A tryptophan sits on a helix of this target, a lytic transglycosylase from Halieaceae, offering its broad ring to anything that docks nearby. Around it lie phenylalanines, a methionine, an arginine and a short loop. Our 65-residue minibinder approaches this site with two helices.

The target: MRWLGACLLSLATSAAQADRSHFDAVAAYVGVPPDILYAMALAESGRVDGGQFAPWPWTLNIAGEAHYYPDRASLFAALMAALQAQELRIDVGPLQLNWYWQFERIPSPWRLTDPVVNTKLGAVFLKEQFREGEDWWLAVGRYHRPRDATAQDRAIREAYRTRVQHLHDQYVAPAAKPSARAMPEVADAR

The starting binder: MSEMEEFLEEFEDRMDELYREFKKKFAEALESGDPEPPEEILKKFIEEMRKMAQEFEKIAKKEEV

The predicted pose of the binder on its target:
């Protein structure tokens, strides 16, 4: 019965106040863990708005500085301005996809600003980092830094993974929650 | 199909086409450096996308009312 109180409650995600419907649907379609994908969105584009911490779809990072826009059109105009200034360090949307590194796979800069399209591309990239038999948290680290040439690469991966896992445990799947899957008749017998 | 849905479909298709054309020209310029510098190809692409974004903004403001 010990696992009922601790382990199963870490998977409870339905209590989030933010609209998670597109994140969960995309995660199911692509085949990635929905709680991890949402925690990544919190790490990438999370902001407090109206007292709630949630991914902000109209987010642009320009050369390491985060900018939050009121709507998609404003986000797109800012993206075009940053490209005109020839800045290559541009991350877009809920999953903060880097325009330069994702150049070949994005359908267009406009579609990259669609939260569903952005989330799907991020989920696909996360799944590509997953290796059979490994912990999904290793894939999270690779999502941020796929290269593994130096100790610095590994440190950057670890810092990102740790941040996402912290947000996951704090905001997405906190401990000590009941779960429908934790029925007594399936408890571990010893 | 609503008038807004038709606008969005055409807008997205045109954006996709512009981006495909840009990617092709940009790759050619990086390989050969001819006929235009990559910087000019990017600048022209961004101007086209900016014009499209302004059209979208006008439609979005109209729908707010």
């Amino acid at each position: 019965m010990r696992w009922l109180g601790a382990c199963l409650l870490s998977l409870a995600t339905s209590a989030a106040q933010a609209d998670r419907s597109h994140f969960d649907a995309v995660a199911a379609y692509v085949g990635v863990p929905p709680d991890i994908l949402y925690a990544m969105a919190l790490a990438e584009s999370g902001r407090v708005d109206g007292g709630q911490f949630a991914p902000w779809p109209w987010t642009l990072n320009i050369a390491g500085e985060a900018h939050y826009y009121p709507d998609r059109a404003s986000l797109f105009a800012a993206l075009m301005a940053a490209l005109q200034a020839q800045e290559l360090r541009i991350d877009v949307g809920p999953l903060q996809l880097n325009w330069y590194w994702q150049f070949e796979r994005i359908p267009s800069p406009w579609r990259l600003t669609d939260p569903v399209v952005n989330t799907k591309l991020g989920a696909v990239f996360l799944k590509e980092q997953f290796r059979e038999g490994e912990d999904w948290w290793l894939a999270v680290g690779r999502y941020h830094r796929p290269r593994d040439a130096t100790a610095q690469d590994r440190a950057i991966r670890e810092a990102y993974r740790t941040r996402v896992q912290h947000l996951h445990d704090q905001y997405v799947a906190p401990a000590a929650k009941p779960s429908a899957r934790a029925m007594p008749e399936v408890a571990d017998a010893r | 199909m609503s008038e807004m849905e038709e606008f969005l479909e055409e807008f997205e298709d045109r954006m996709d086409e512009l981006y495909r054309e840009f990617k092709k020209k940009f790759a050619e310029a990086l390989e050969s450096g001819d006929p235009e510098p990559p910087e000019e190809i990017l600048k022209k692409f961004i101007e086209e996308m900016r014009k499209m974004a302004q059209e979208f903004e006008k439609i979005a403001k109209k729908e707010e009312v």

Every structure here is a prediction, and every outcome is inferred from those predictions, with nothing measured.

The binder's first helix runs past the target's Trp110, Arg111, Phe103 and the loop from Ile106 to Ser108. Its second helix lies along the target's Ala73, Phe76, Met80 and Gln84. Each design edits the baseline, meaning the best design so far.

Problem: Lys23, on the binder's first helix, rests against the target's Phe103. What does Lys23 to Phe do?

Solution: The design ranks worse, and the binder can no longer be placed with confidence. Pairing aromatic rings sounds reasonable, but a rigid ring may fit less easily here than lysine's flexible chain.

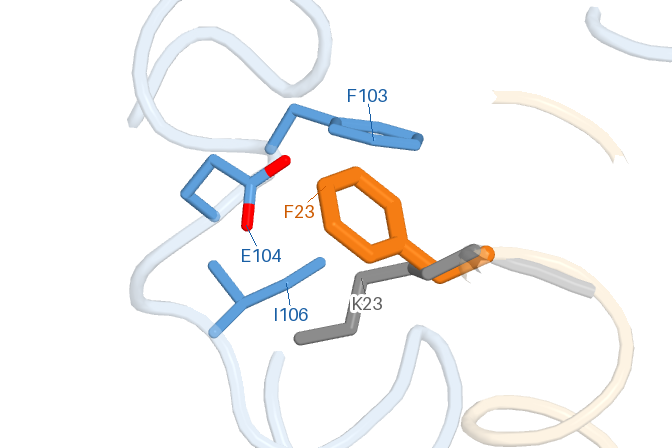
Lys23 to Phe, laid onto the earlier pose near Phe103, Glu104 and Ile106, with the old side chain gray, the new one orange and target residues blue. These views use one predicted model apiece and draw its polar contacts as dashes; the discussion ignores those that don't recur across predictions.

Problem: The binder's Phe26, a turn further along, only grazes the target's Phe103. How does Phe26 to Val fare?

Solution: The ranking holds about level, so the baseline stays. Valine makes no lasting contact with the target, which suggests the ring contributes little in this pose.

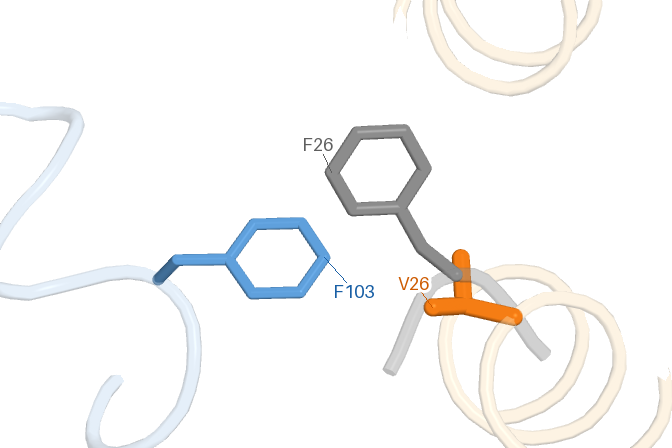
Phe26 to Val beside the target's Phe103, with the old binder laid onto the new pose.

Problem: The binder's Met15 lies against the target's Phe76 and Trp110. What if Met15 to Phe joins Lys23 to Leu, at the Phe103 contact?

Solution: The modelled interaction gets weaker. No reliable pose emerges. Both edits replace a flexible chain with a less adaptable shape, and either could be responsible.

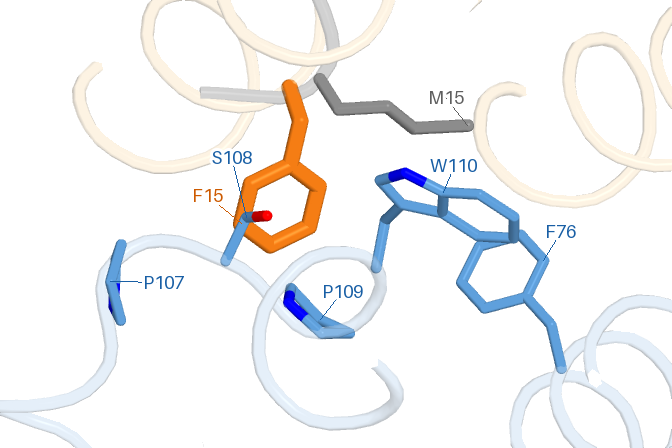
Met15 to Phe, laid onto the earlier pose among the target's Phe76, Pro107, Ser108, Pro109 and Trp110.

Problem: The binder's Phe11 leans on the target's Trp110, as Lys23 does on Phe103. What comes of Phe11 to Met with Lys23 to Glu?

Solution: This pair ranks worse, with the docking left uncertain. One edit removes a ring from Trp110 and the other puts a negative charge near the target's Glu104, but their effects cannot be separated.

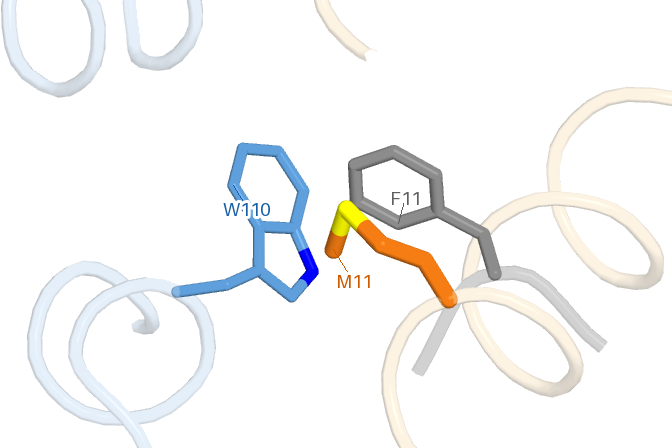
Phe11 to Met, laid onto the earlier pose next to the target's Trp110.

Problem: Glutamine is polar and flexible, but uncharged. How does Lys23 to Gln do against the target's Phe103?

Solution: The predicted interaction weakens. Again there is no dependable pose to inspect. Lysine's reach or charge may matter, since neither glutamine nor phenylalanine stands in for it.

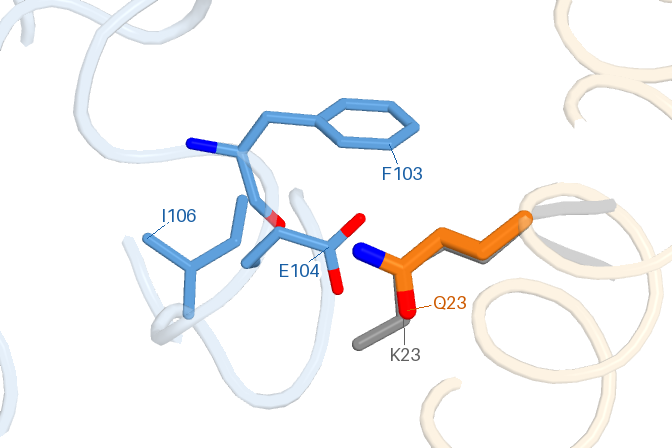
Lys23 to Gln, laid onto the earlier pose near the target's Phe103, Glu104 and Ile106.

Problem: Met49, on the binder's second helix, touches the target's Phe76, Met80 and Pro109, while Met15 meets Phe76 and Trp110. What follows from Met15 to Leu plus Met49 to Ser?

Solution: The design ranks below the baseline and finds no convincing placement. Small, polar serine could leave a hydrophobic patch uncovered, though the leucine may share the blame.

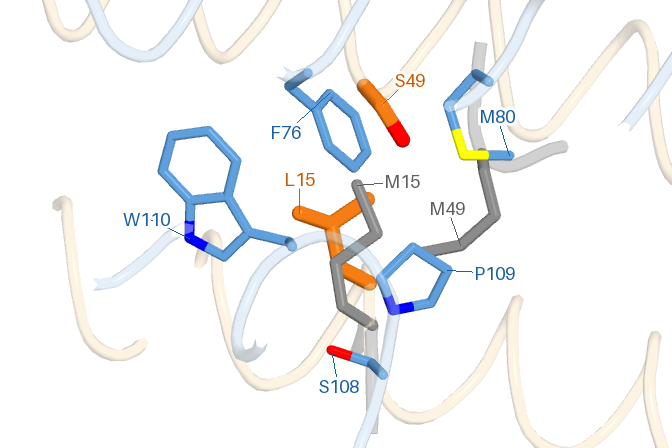
Met15 to Leu and Met49 to Ser, with the target's Phe76, Met80, Ser108, Pro109 and Trp110.

Problem: The binder's Phe56 sits against the target's Ala73 and Trp110, the ring that Met15 also touches. What about Met15 to Gln with Phe56 to Leu?

Solution: Little changes in the ranking, and neither edit is kept. Leu56 retains both partners, while Gln15 keeps Trp110 but leaves Phe76. The binder's Phe11 now reaches Phe76, perhaps compensating.

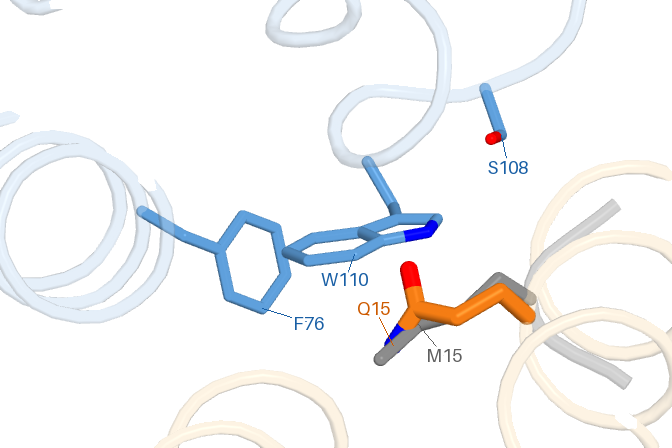
Met15 to Gln, with the target's Phe76, Ser108 and Trp110.

Problem: Arg50, on the binder's second helix, just brushes the target's Met80. Where does Arg50 to Ala lead?

Solution: The modelled interaction gets stronger, and this becomes the baseline. The binder shifts, setting Ala50 against the target's Gln84. Its Phe11 gains Phe76, and hydrogen bonds form from Glu12 to Trp110 and from Lys23 to the Ile106 backbone, though Asp16 loses its bond to Ser108. Removing a long, charged, little-used side chain probably lets the helices settle differently.

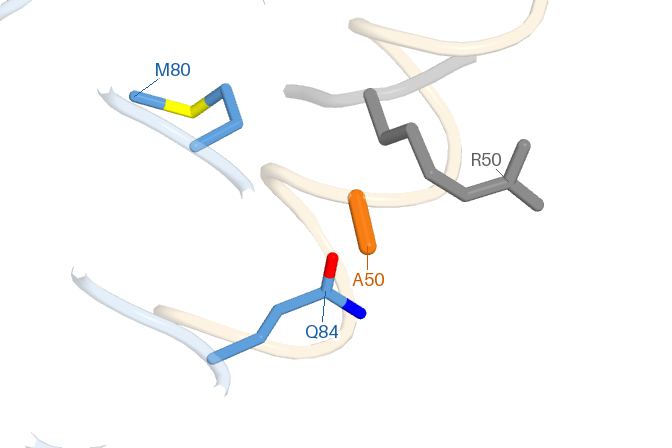
Arg50 to Ala, with the target's Met80 and Gln84.

Problem: In this baseline, the binder's Met15 rests on the target's Phe76. What does Met15 to Gln do alone?

Solution: It ranks worse. Gln15 gives up Phe76 for the target's Ser108, Pro109 and Trp110, hydrogen bonding to the Trp110 backbone. Those contacts apparently fail to repay the lost hydrophobic packing. The earlier tie involved another baseline and a companion edit, so the cost may depend on context.

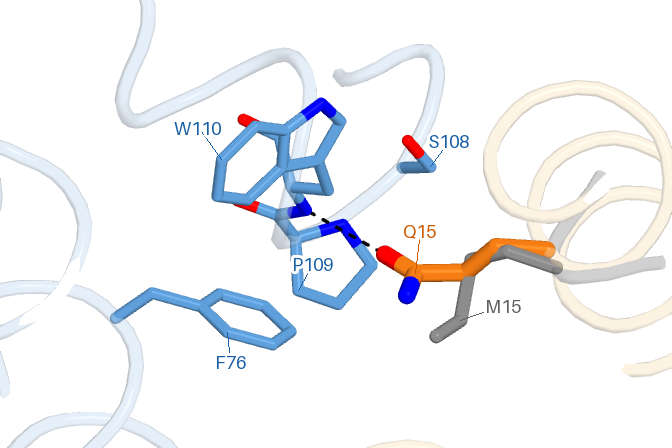
Met15 to Gln among the target's Phe76, Ser108, Pro109 and Trp110.

Problem: The binder's Lys23 now touches the target's Phe103 and Glu104 and bonds to the backbone of Glu104 and Ile106. Its Phe56 meets Ala73, Phe76 and Trp110. How do Lys23 to His and Phe56 to Trp fare together?

Solution: The result is roughly a tie, leaving the baseline in place. In a shifted pose, His23 hardly reaches Phe103, while Trp56 keeps the old partners and adds Arg72. A gain at one position may offset a loss at the other.

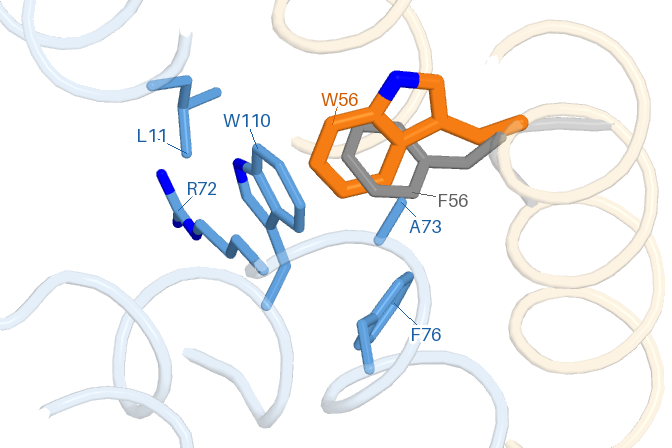
Phe56 to Trp near the target's Leu11, Arg72, Ala73, Phe76 and Trp110, with the old binder laid onto the new pose.

Problem: The binder's Phe26 now lies against the target's Phe103. What is the effect of Phe26 to Tyr?

Solution: The predicted interaction is about as strong as before, and phenylalanine stays. Tyr26 keeps Phe103 and hydrogen bonds to the target's Tyr100. That bond may merely replace one with water.

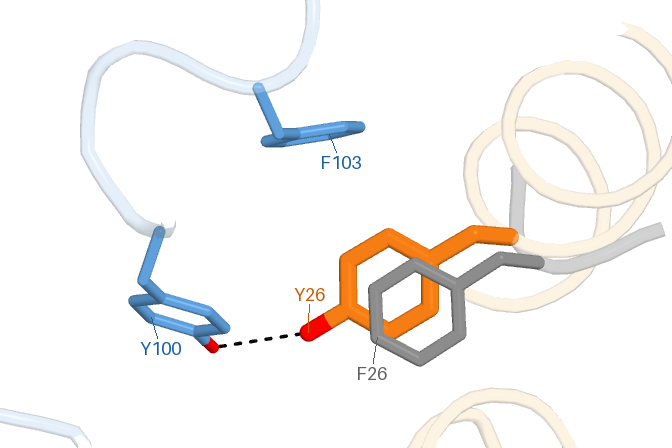
Phe26 to Tyr, with the target's Tyr100 and Phe103.

Problem: The binder's Tyr19 spreads across the target's Phe103 and Ile106 through Pro109, and hydrogen bonds to the Phe103 backbone. What happens with Tyr19 to Ser?

Solution: The design ranks far better and takes over as the baseline. The pose shifts, with Ser19 bonding to the Pro107 backbone and nestling against Ser108. The binder's Asp16 regains its bond to Ser108, Phe22 reaches the target's Trp99, and Met4 meets the target's Trp3. For all its contacts, tyrosine was probably holding the helix away from the loop.

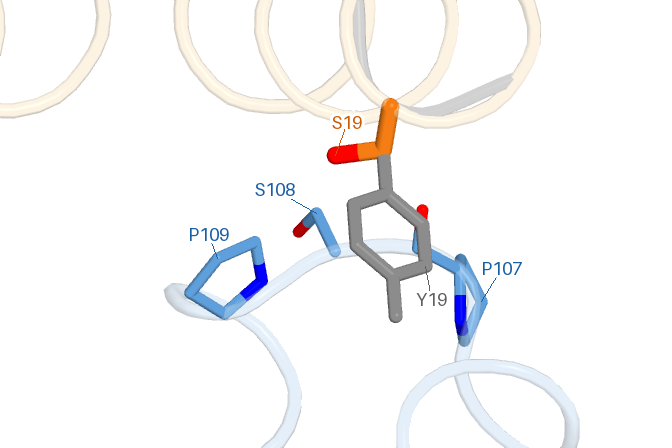
Tyr19 to Ser by the target's Pro107, Ser108 and Pro109, with the old binder laid onto the new pose.

Problem: Ile46, on the binder's second helix, presses on the target's Leu83 and Gln84. How does Ile46 to Asn compare?

Solution: The modelled interaction gets much weaker. Asn46 only skims Leu83, Gln84 and Gln86, and the binder moves, pulling its Phe22 and Leu42 off the target's Trp99. Isoleucine's hydrophobic shape seems to anchor this end of the interface.

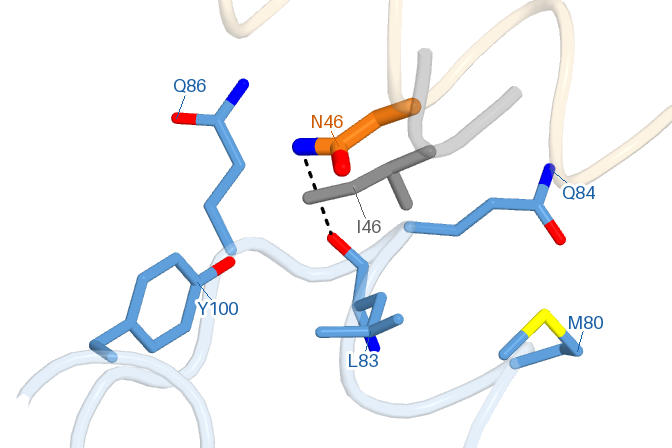
Ile46 to Asn among the target's Met80, Leu83, Gln84, Gln86 and Tyr100.

Problem: Glu3, early in the binder's first helix, touches the target's Trp3. What if Glu3 to Pro accompanies Ile46 to Phe, at the contact with Leu83 and Gln84?

Solution: The ranking falls sharply, and no trustworthy pose remains. Phenylalanine may be too bulky for isoleucine's place, but proline can disturb a helix, so the cause is unresolved.

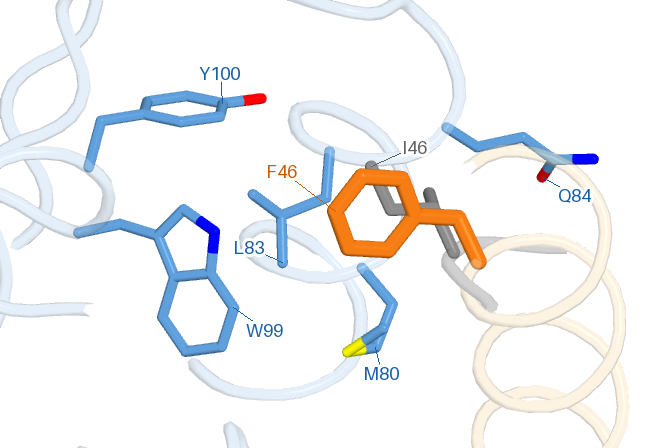
Ile46 to Phe, with the target's Met80, Leu83, Gln84, Trp99 and Tyr100.

Problem: The binder's Ser19 bonds to the target's Pro107 backbone and touches Ser108. What does Ser19 to Gln bring?

Solution: It ranks far worse. The binder repositions, with Gln19 lying on Pro107 and bonding to the backbone of Phe103 and Ile106. Tyrosine, serine and glutamine all find backbone hydrogen bonds here, so serine's advantage is likely its size.

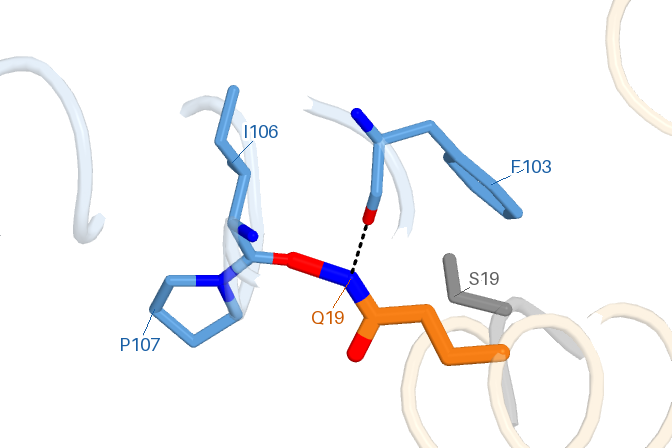
Ser19 to Gln near the target's Phe103, Ile106 and Pro107, with the old binder laid onto the new pose.

Problem: On the binder's second helix, Glu47 scarcely meets the target's Gln84, and Glu57 hydrogen bonds to Ser74. What do Glu47 to Asp and Glu57 to Leu do together?

Solution: The predicted interaction strengthens, and both edits are kept. Asp47 hydrogen bonds to Gln84, while Leu57 trades the Ser74 bond for packing on Ala73. The binder's Met4 leaves Trp3 and its Leu42 leaves Tyr100. Either a better-placed acid or the added hydrophobic contact could explain the gain.

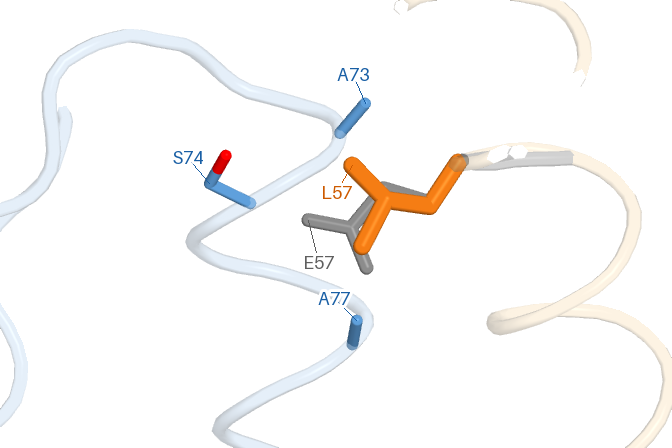
Glu57 to Leu, with the target's Ala73, Ser74 and Ala77.

That design is the best overall. It carries Tyr19 to Ser, Glu47 to Asp, Arg50 to Ala and Glu57 to Leu, ranks far better than the start, and has a confidently predicted interface.

The final binder: MSEMEEFLEEFEDRMDELSREFKKKFAEALESGDPEPPEEILKKFIDEMAKMAQEFLKIAKKEEV

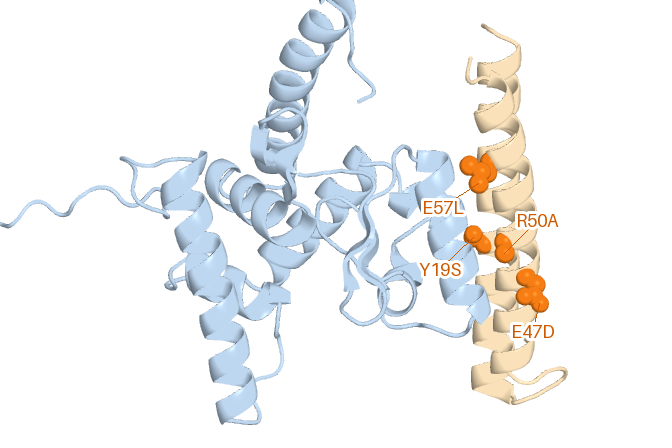
The whole final complex, with the target pale blue, the binder pale orange and side chains that differ from the start as orange spheres.

The predictions favor hydrophobic cover over the target's Phe76, Met80, Pro109 and Trp110, supplied chiefly by the binder's Phe11, Met15, Met49 and Phe56, with Ile46 against Leu83 and Gln84. Around that core, the binder's Glu12 and Asp16 form salt bridges with Arg111, and its long Lys23 reaches the backbone of Phe103 and Ile106. Asp47 and Leu57 help as a pair, while position 26 appears tolerant.

The models also favor small side chains at two binder positions: serine at 19, facing the target's loop, and alanine at 50, facing Met80. They argue against bulk at 19, polar replacements for Ile46 or Met15, and giving up Lys23 without something in return.